# Designing a nanobody against excisionase, mutation by mutation

The target is excisionase from Pseudomonadota, and the binder is a nanobody. Residues are numbered sequentially along each chain as shown.

Target sequence: MESDLCTTREAAQRLGVSLRTVQLWVESGVLRAWKTAGGHRRIQVTSVDEILKQRRAALGGAQAPADAAPPFTLVVVEDDPDLLKLYRLQVSSWKLPLRLVTAINGFEGLVRIGETQPQLLISDLNMPGMDGFRMIRSLRASADYKDMEIVAVTALGQAEIADRGGLPEDVKVMTKPVPFSELERLVRAKLAA

Starting nanobody: EVQLVESGGGLVRAGGSLRLSCAASLRTPTIIIDTMGWFRQDPGKEREFVAAIRWDSSRTSYPDSVKGRFTISKDNARNAVYLQMNNLKPEDTAVYYCAVAYRILGRGPLGPYWGQGTQVTVSS

Co-folded model of the target and the binder:
Amino acid sequence: MESDLCTTREAAQRLGVSLRTVQLWVESGVLRAWKTAGGHRRIQVTSVDEILKQRRAALGGAQAPADAAPPFTLVVVEDDPDLLKLYRLQVSSWKLPLRLVTAINGFEGLVRIGETQPQLLISDLNMPGMDGFRMIRSLRASADYKDMEIVAVTALGQAEIADRGGLPEDVKVMTKPVPFSELERLVRAKLAA
Amino acid sequence: EVQLVESGGGLVRAGGSLRLSCAASLRTPTIIIDTMGWFRQDPGKEREFVAAIRWDSSRTSYPDSVKGRFTISKDNARNAVYLQMNNLKPEDTAVYYCAVAYRILGRGPLGPYWGQGTQVTVSS
């Protein structure tokens, strides 16, 4: 029983939050705690662990019931609707067992990525409504998406990409006009793996 | 970690207007909203993007199908987003879902978190 208790400082350290936040969570009932005779709080470690489990589930996706084996999913983010139509036509012509999902900006892209957990993201960089650089950097900052392959397809040159702060090194960059044959080879290789 | 509650749906005649609301409840104070928006879905069809607004800059984005008719806005103090829908057409009939992209402590975006949806029906 006593070994299952920790201080507010210990809970704050384990949860990665301030002491004030721990106290607010105790007062709200999110953390279960007791007061000692000296007025100090002792926090039940299982309630800390429950929050950490909930945080992991929200970040990594809960055990969703498997309806069917998910297909190989490709997400394409491109704000030009005519180019998105071209992507649909070209990917359809490959006759591959994959699911194509399209998005017209980075927010829709992030939502689709979270929803479908794709194996491959193809994204423009220079989008007037949402910056592909910000989207890609945000994805690579997350451990949840480190295994997703990202390809940037852009009209920007290397100097322009560097001026915009560059891209993570594991992000492939291809130059517009969109190199559909190279993309097809990449997708076929990932399907064979 | 985030709960979204939509409201404001209903039945309206073609040419009419509706205003949808979505309030975000953040379970933990470490959650930072990045972008909120709306999607819609007809039965048996894929969800369609409708509108988005950046939380830090108020920049908006719309597909051509609703541009000029729909306006998204926000209230940072209430963690709420609104969708003003004008000149509604029967093809706008759908369940409208609020969505949020958020982050924790500089980590990448998390989600999607979806609301339960609110029905919008546009009669001819």
């Amino acid at each position: 029983m006593e070994s299952d208790l920790c201080t507010t400082r210990e809970a704050a350290q384990r949860l990665g939050v301030s002491l004030r936040t721990v106290q607010l969570w105790v007062e709200s009932g999110v953390l279960r705690a007791w007061k000692t005779a000296g007025g100090h709080r002792r926090i039940q470690v299982t309630s800390v662990d429950e929050i950490l489990k909930q945080r992991r589930a929200a970040l990594g996706g809960a055990q969703a019931p498997a309806d069917a084996a998910p297909p190989f999913t490709l997400v394409v983010v491109e704000d030009d609707p005519d180019l998105l139509k071209l992507y649909r036509l070209q990917v359809s012509s490959w006759k591959l067992p994959l699911r194509l999902v399209t998005a017209i900006n980075g927010f829709e892209g992030l939502v689709r990525i979270g929803e479908t957990q794709p194996q491959l993201l193809i994204s423009d960089l220079n989008m007037p409504g949402m910056d592909g650089f910000r989207m890609i950097r945000s994805l690579r900052a997350s451990a949840d998406y480190k295994d997703m392959e990202i390809v940037a397809v852009t009209a920007l040159g290397q100097a322009e990409i560097a001026d915009r702060g560059g891209l993570p090194e594991d992000v492939k960059v291809m130059t517009k006009p969109v190199p559909f044959s190279e993309l097809e080879r990449l997708v076929r290789a990932k399907l064979a793996a | 970690e985030v709960q979204l509650v939509e409201s404001g749906g209903g039945l309206v005649r073609a040419g009419g207007s509706l205003r949808l609301s979505c309030a975000a409840s953040l379970r933990t104070p470490t959650i930072i909203i990045d972008t909120m928006g709306w999607f819609r879905q007809d039965p048996g069809k894929e969800r369609e993007f409708v509108a988005a607004i950046r939380w830090d800059s108020s920049r908006t984005s719309y597909p051509d199908s609703v541009k000029g008719r729909f306006t998204i806005s926000k209230d940072n103090a209430r963690n709420a987003v609104y969708l003003q829908m004008n000149n509604l057409k029967p093809e706008d009939t759908a369940v409208y879902y609020c969505a949020v992209a958020y982050r924790i402590l500089g980590r990448g975006p998390l989600g999607p978190y979806w609301g339960q949806g609110t029905q919008v029906t546009v009669s001819s």

Every structure and every verdict on binding below is a computer prediction, with no experiment behind it.

## Trial 1: S61T and R107G

The starting nanobody is the first reference. With S61T in CDR2 and R107G in CDR3 made together, the variant is expected to be a weaker binder, so the reference stays. In the reference, binder S61 hydrogen-bonds to target N105, while binder R107 makes only slight contact with target L59 and A141. The variant has no reliable predicted placement on the target, so its new contacts can't be read. Threonine keeps the hydroxyl but adds bulk, and glycine removes a long charged side chain. Either change could be responsible, and the pair doesn't tell us which.

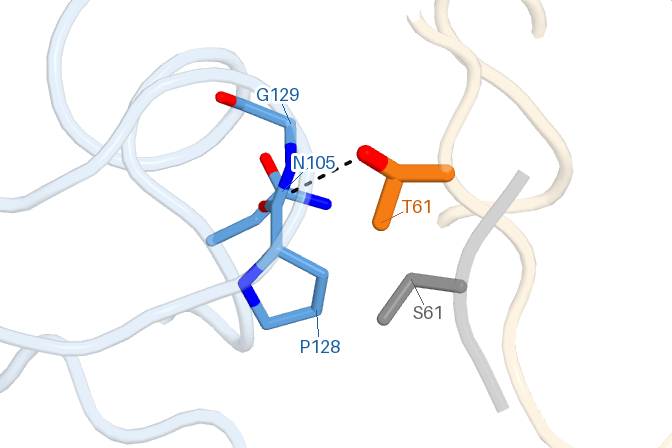
S61T on the binder, with the old side chain in gray, the new one in orange and target residues N105, P128 and G129 in blue. Here and below, any dashes link polar atoms that lie close in one sampled model; the text counts only contacts that most of the models share.

## Trial 2: T30V and D34F

This CDR1 pair is predicted to bind worse than the reference, which is kept. Binder T30 has no lasting contact with the target, but binder D34 forms a salt bridge with target R134. Phenylalanine has no charge to offer that arginine, and losing the salt bridge probably hurts. The variant's pose is too uncertain to show what F34 does instead, and T30V may also contribute.

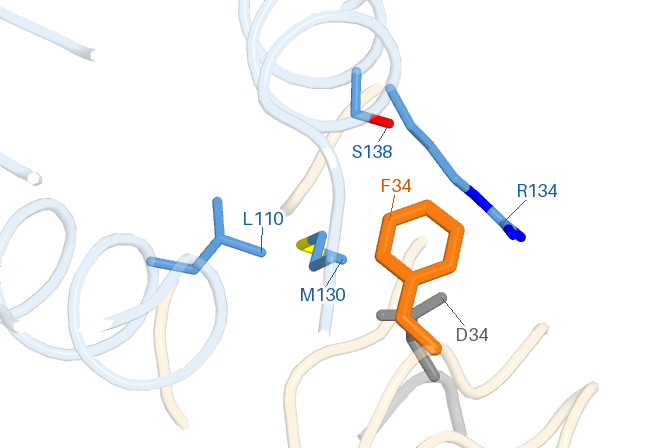
D34F on the binder, shown with target residues L110, M130, R134 and S138.

## Trial 3: R27K

R27K, also in CDR1, leaves the prediction essentially unchanged, and the reference stays. Neither R27 nor K27 holds a steady contact with the target, although the predicted pose shifts somewhat. A swap of one positive side chain for another, away from the interface, would be expected to matter little.

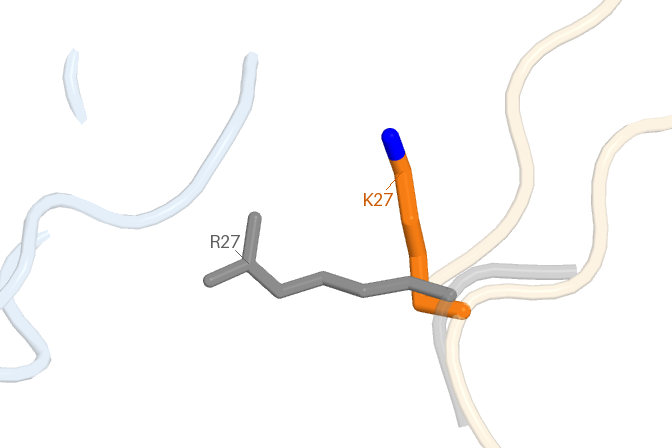
R27K on the binder, with the old binder laid onto the new pose and no target residue close enough to be drawn.

## Trial 4: D56G

D56G is inferior by the score, so the starting nanobody remains the reference. Binder D56, in CDR2, forms a salt bridge with target R134, as D34 does from CDR1. Glycine has no side chain with which to replace that interaction, and the model no longer finds a dependable pose. The likeliest reason is the loss of a negative charge facing a positive one.

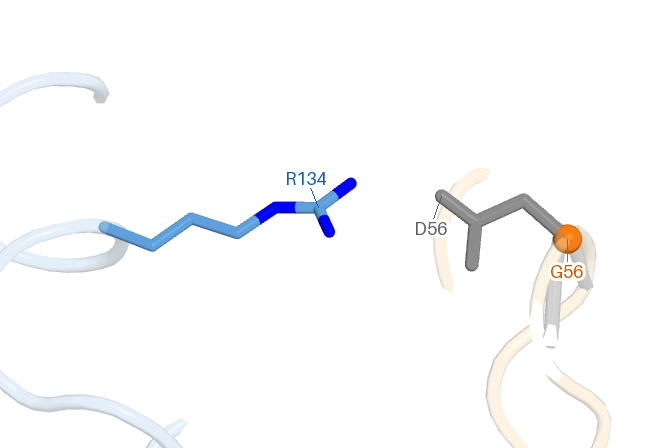
D56G on the binder, with the variant laid onto the earlier design's pose beside target residue R134.

## Trial 5: R54S

R54S is predicted to bind better than the reference and becomes the new one. Binder R54, in CDR2, lies against target M130 and R134, which places two positive charges close together. S54 is short and uncharged, and it rests against target G129 instead. Relief from that repulsion is a reasonable explanation. The pose also shifts: binder A99 now meets target F107, while binder P112 gives up its contact with target G114.

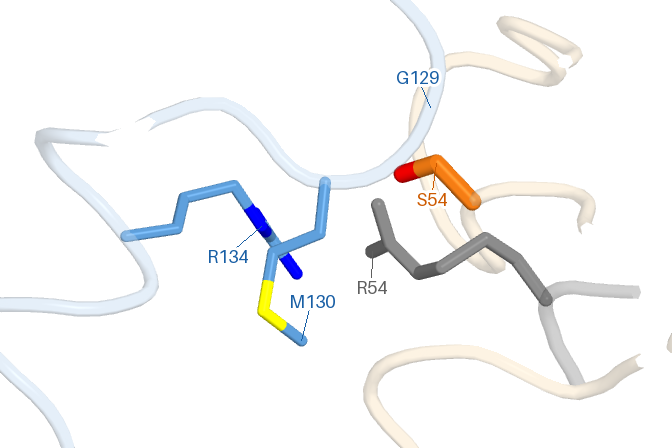
R54S on the binder, shown with target residues G129, M130 and R134.

## Trial 6: G37W

Measured against the R54S design, G37W is expected to be a weaker binder, and it is not carried forward. Binder G37, in CDR1, only grazes target F107. Tryptophan is aromatic and might seem a natural partner for that phenylalanine, yet the model finds no pose it can trust. The probable problem is size, with a very large side chain placed where the reference has none.

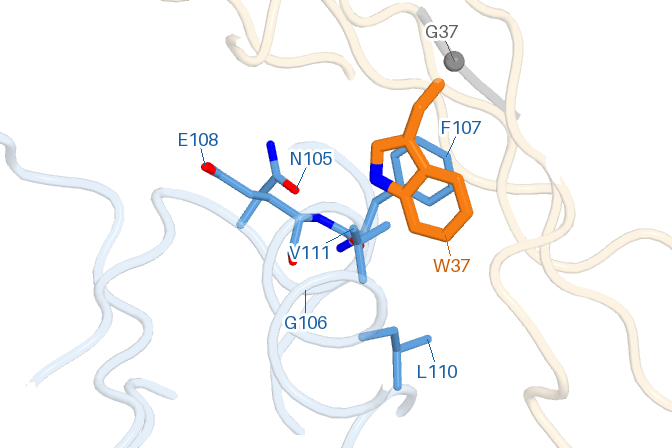
G37W on the binder, with the variant laid onto the earlier design's pose near target residues N105, G106, F107, E108, L110 and V111.

## Trial 7: G37R

At the same position, G37R is predicted to bind far worse than the reference, which again stays. The starting point is the same slight contact between binder G37 and target F107, and again no believable pose emerges. Arginine and tryptophan differ in charge and aromaticity but are both bulky, so lack of room would account for both results. Why arginine fares worse of the two can't be read from the contacts.

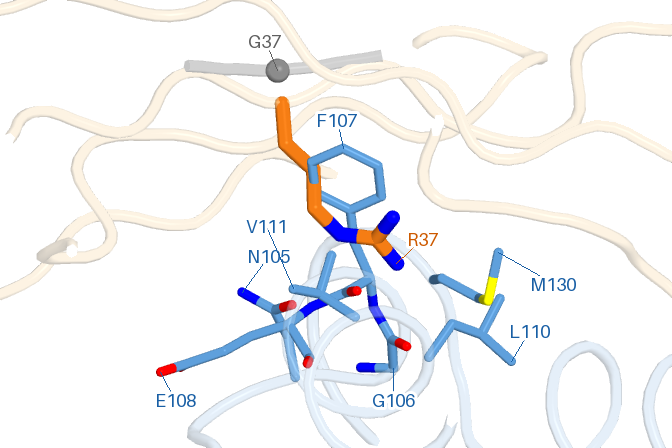
G37R on the binder, with the variant laid onto the earlier design's pose near target residues N105, G106, F107, E108, L110, V111 and M130.

## Trial 8: I32S

I32S, in CDR1, is superior by the score and joins R54S in the reference. Neither I32 nor S32 has a steady contact with the target. The predicted pose shifts, but no specific contact is seen to form or break, so the contacts don't explain the gain.

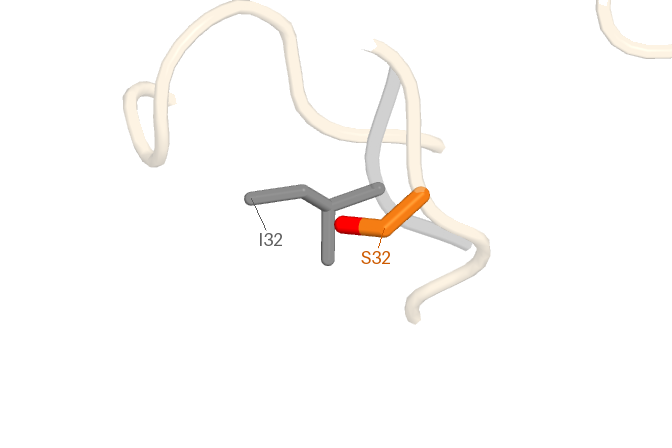
I32S on the binder, with the old binder laid onto the new pose and no target residue close enough to be drawn.

## Trial 9: S58G

S58G, in CDR2, is expected to be a stronger binder than the reference and is carried forward. This is another position without a steady target contact, before or after the change. As the pose shifts, binder P109 in CDR3 exchanges target S138 for target M135. That exchange is too modest to explain the improvement with any confidence.

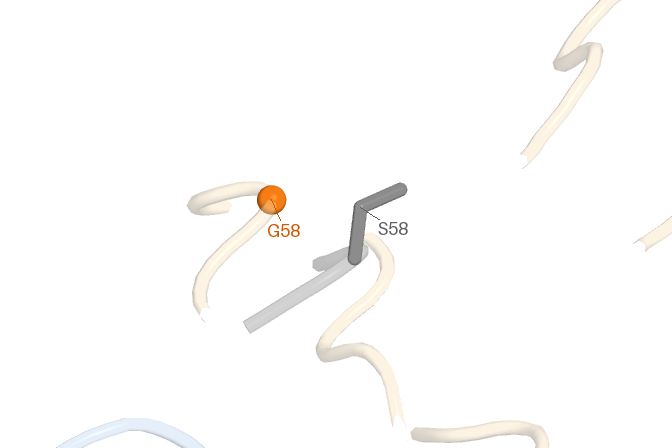
S58G on the binder, with no target residue close enough to be drawn.

## Trial 10: P112G

P112G is predicted to bind worse, so the design with R54S, I32S and S58G stays in place. Binder P112, in CDR3, rests against target V111. G112 has no side chain to do so, though its backbone hydrogen-bonds to the backbone of target L110. The pose shifts, and the backbone of binder G108 gains a hydrogen bond to target S138. Against that, the backbone of binder R47 loses its hydrogen bond to target R112, binder R59 leaves target P128, and binder S61 loses its hydrogen bond to target N105. The loss of proline's nonpolar surface probably contributes.

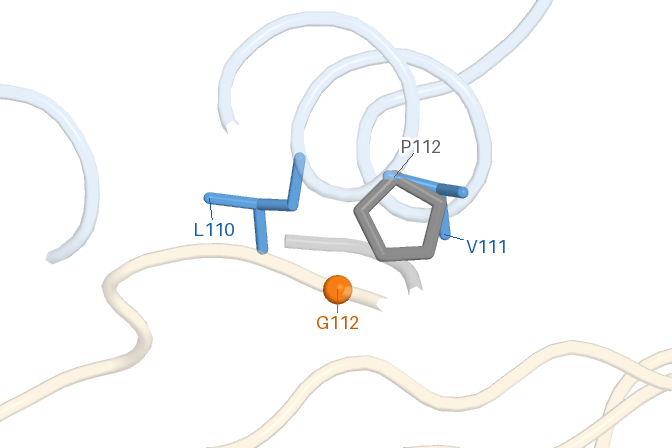
P112G on the binder, with the old binder laid onto the new pose beside target residues L110 and V111.

## Trial 11: L110M

L110M scores level with the reference, which is retained. Binder L110, in CDR3, lightly touches the target's own L110 and S138, and M110 keeps only the light touch on S138. Elsewhere, binder R47 gains a salt bridge with target E115, while binder A99 loses target F107 and binder P109 loses target M135. Leucine and methionine are both nonpolar and similar in size, which fits a neutral result at a lightly used position.

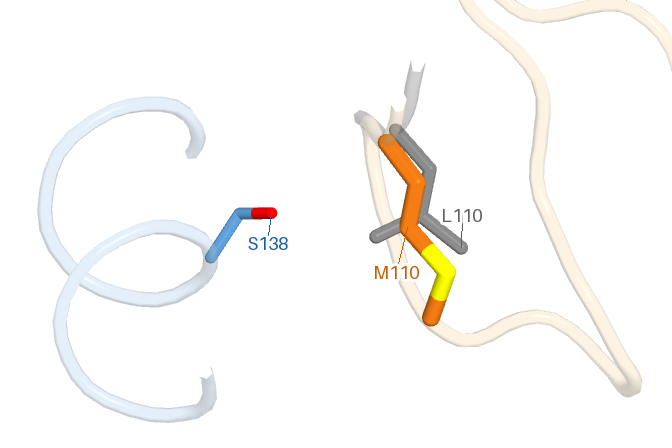
L110M on the binder, shown with target residue S138.

## Trial 12: R59S and G108N

Together, R59S in CDR2 and G108N in CDR3 are predicted to bind better than the reference, and both are carried forward. Binder R59 lies against target P128. S59 keeps that contact, and its side chain adds a hydrogen bond to the backbone of target G129. Binder G108 makes only faint contact with target R134 and S138, whereas N108 rests against target R137.

The pose shifts as well. Binder D34 now lies against target R134, binder T35 hydrogen-bonds to that same arginine, and binder S61 meets target P128, at the cost of P109's contact with target M135. The added polar contacts plausibly help, but the pair doesn't show which mutation matters more.

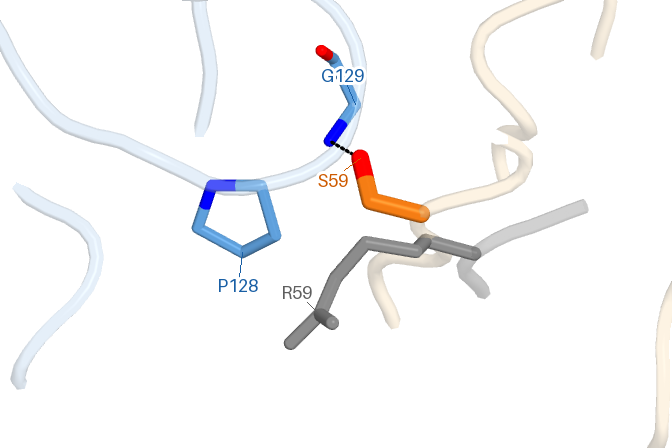
R59S on the binder, shown with target residues P128 and G129.

## Trial 13: S59T and P112T

S59T with P112T is expected to be a weaker binder, and the reference holds. T59 still rests against target P128 and G129 but loses the hydrogen bond to G129's backbone. Binder P112 lies against target F107, L110 and V111, and T112 keeps only L110.

There are gains: binder R47 forms a salt bridge with target E115, binder N108 reaches target S138, and binder W114 meets target E115. The losses include D34's packing against target R134, T35's hydrogen bond to it, and S54's contact with target G129. Less nonpolar contact at position 112 may be part of the cause, though the two mutations can't be separated.

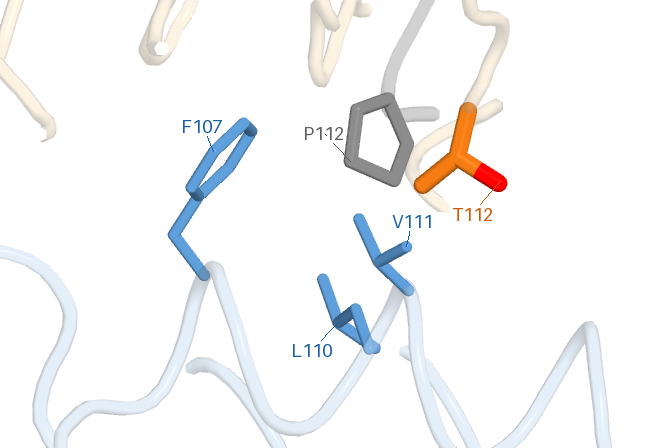
P112T on the binder, shown with target residues F107, L110 and V111.

## Trial 14: T35R

T35R, in CDR1, is predicted to bind far worse than the reference, which remains. Binder T35 rests against target F107 and hydrogen-bonds to target R134. The variant yields no trustworthy pose. Arginine is much larger than threonine and brings a second positive charge towards R134, so crowding, repulsion or both could be to blame.

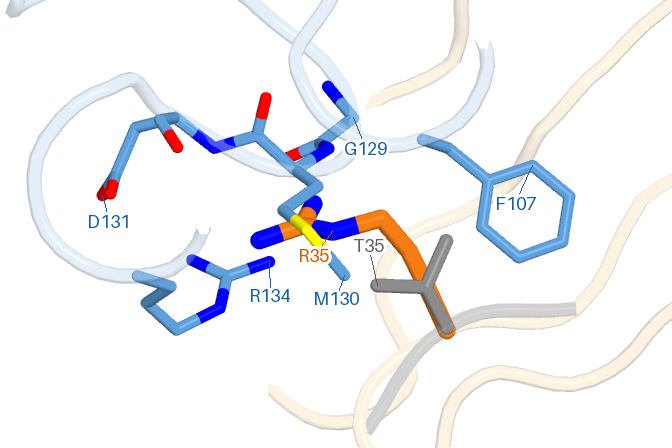
T35R on the binder, with the variant laid onto the earlier design's pose near target residues F107, G129, M130, D131 and R134.

## Trial 15: N108Q and P109N

This CDR3 pair is far inferior by the score, and the reference is unchanged. Q108 trades target R137 for target S138. Binder P109 lies against target M130 and S138, and its backbone hydrogen-bonds to S138; N109 keeps no steady contact at all.

The pose shifts, bringing binder L110 against target S138 and L139. Meanwhile D34's packing against target R134, T35's hydrogen bond to it and S54's contact with target G129 all disappear. The loss of P109's contacts is the most visible local damage, but N108Q may share the blame.

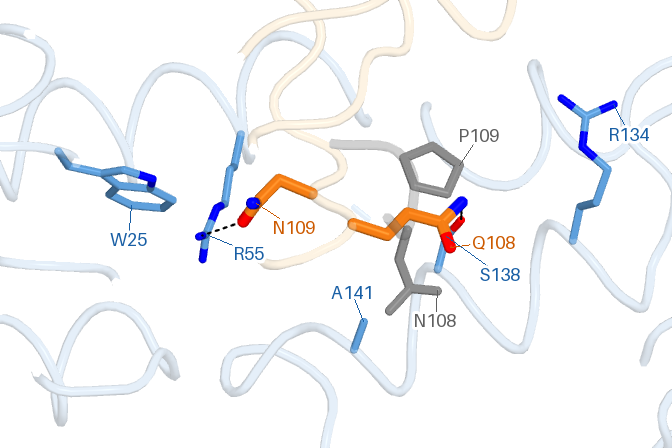
N108Q and P109N on the binder, with the old binder laid onto the new pose near target residues W25, R55, R134, S138 and A141.

## Trial 16: A52W

A52W, in CDR2, is expected to be a far weaker binder, so the reference stays. Binder A52 sits against target F107 with a very small side chain. With tryptophan there, the model can't place the nanobody reliably. The contact is already close with alanine, so the added bulk probably doesn't fit.

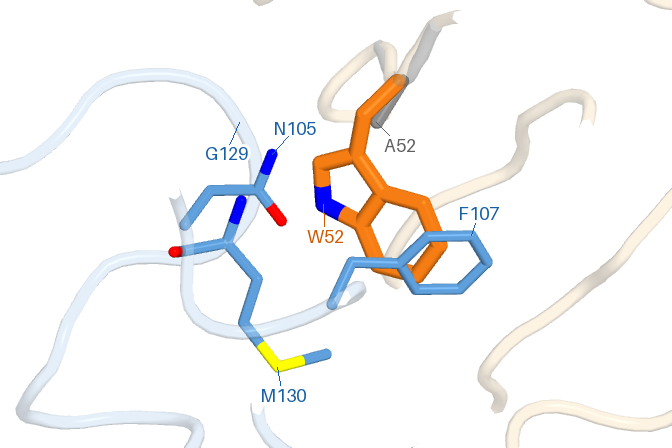
A52W on the binder, with the variant laid onto the earlier design's pose near target residues N105, F107, G129 and M130.

## Trial 17: D34L

D34L is predicted to bind worse than the reference, which is kept. Binder D34 both lies against target R134 and forms a salt bridge with it. L34 only lightly touches target M130, R134 and S138.

The shifted pose compensates in part: binder D56 forms a salt bridge with R134, the side chain of binder T35 hydrogen-bonds to the backbone of target G129, and binder L110 meets target Y145. However, T35 loses its hydrogen bond to R134, and binder N108 leaves target R137. Binder R103 also moves away from R134, easing a like-charge approach. Leucine cannot replace aspartate's charge, which is the simplest reason for the result.

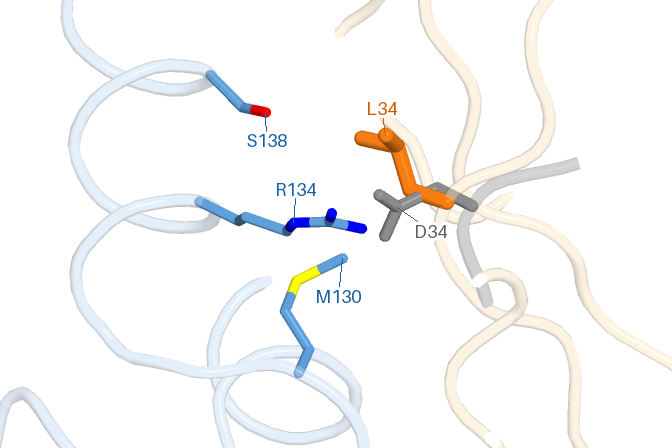
D34L on the binder, shown with target residues M130, R134 and S138.

## Trial 18: D34E and G111N

D34E with G111N is inferior by the score, and the reference stands. E34 keeps both the packing and the salt bridge with target R134, so the drop occurs even with the charge preserved. Binder G111, in CDR3, has a slight contact with target L110 that N111 loses.

Binder P109 gains target A141, and binder R103 no longer sits close to R134. Against this, T35 loses its hydrogen bond to R134 and S59 loses its contact with target P128. Glutamate's extra length may disturb the neighbouring contacts, but G111N could equally be responsible.

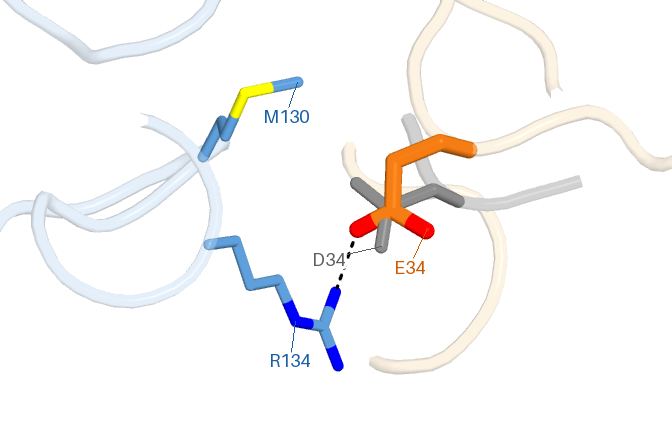
D34E on the binder, shown with target residues M130 and R134.

## The final design

The best design is the one reached in trial 12. It carries R54S, I32S, S58G, R59S and G108N, and is predicted to bind far better than the starting nanobody, with a confidently modelled interface.

Final nanobody: EVQLVESGGGLVRAGGSLRLSCAASLRTPTISIDTMGWFRQDPGKEREFVAAISWDSGSTSYPDSVKGRFTISKDNARNAVYLQMNNLKPEDTAVYYCAVAYRILGRNPLGPYWGQGTQVTVSS

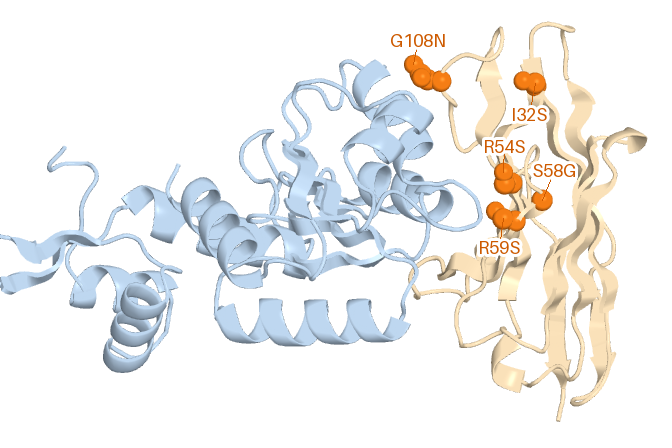
The whole final complex, with the target in pale blue, the binder in pale orange and the side chains that differ from the start as orange spheres.

## What this target wants from a binder

The predictions favor a binder that covers a nonpolar patch while meeting the positive charge beside it. On the target, F107, L110 and V111 form the core of that patch. Binder F39, A52, A99, A101, P112 and W114 all contact parts of it in the final design. Of these, only A52 and P112 were varied. Position 52 favors a small side chain, since tryptophan is predicted to be far worse. Position 112 favors proline: glycine alone scores worse, and threonine does too, though alongside S59T.

Target R134 calls for a negative partner, and binder D34 provides it. Leucine there is predicted to be worse, as is phenylalanine in a pair. Glutamate keeps the charge but also loses ground in a pair, so aspartate is the safest choice. D56G hurts in the starting design, where D56 also pairs with R134, although that salt bridge is absent from the final interface. Binder T35 is best left as a small polar residue. Its hydrogen bond to R134 is missing from every later losing variant whose contacts can be read, which is a suggestive pattern rather than proof.

Around target P128 and G129, short polar side chains look favorable. R54S helps by itself, and R59S helps together with G108N. S61 contacts N105 and P128, but its only test was paired with R107G, so the need for serine there is less certain. P109 has a substantial role beside M130 and S138, and replacing it along with N108 is predicted to be very costly.

The clearest things to avoid are added positive charge near R134 and large side chains at binder positions 37 and 52. Positions that don't touch the target still deserve attention: I32S and S58G both improve the prediction for reasons the contacts don't reveal, while R27K and L110M change little.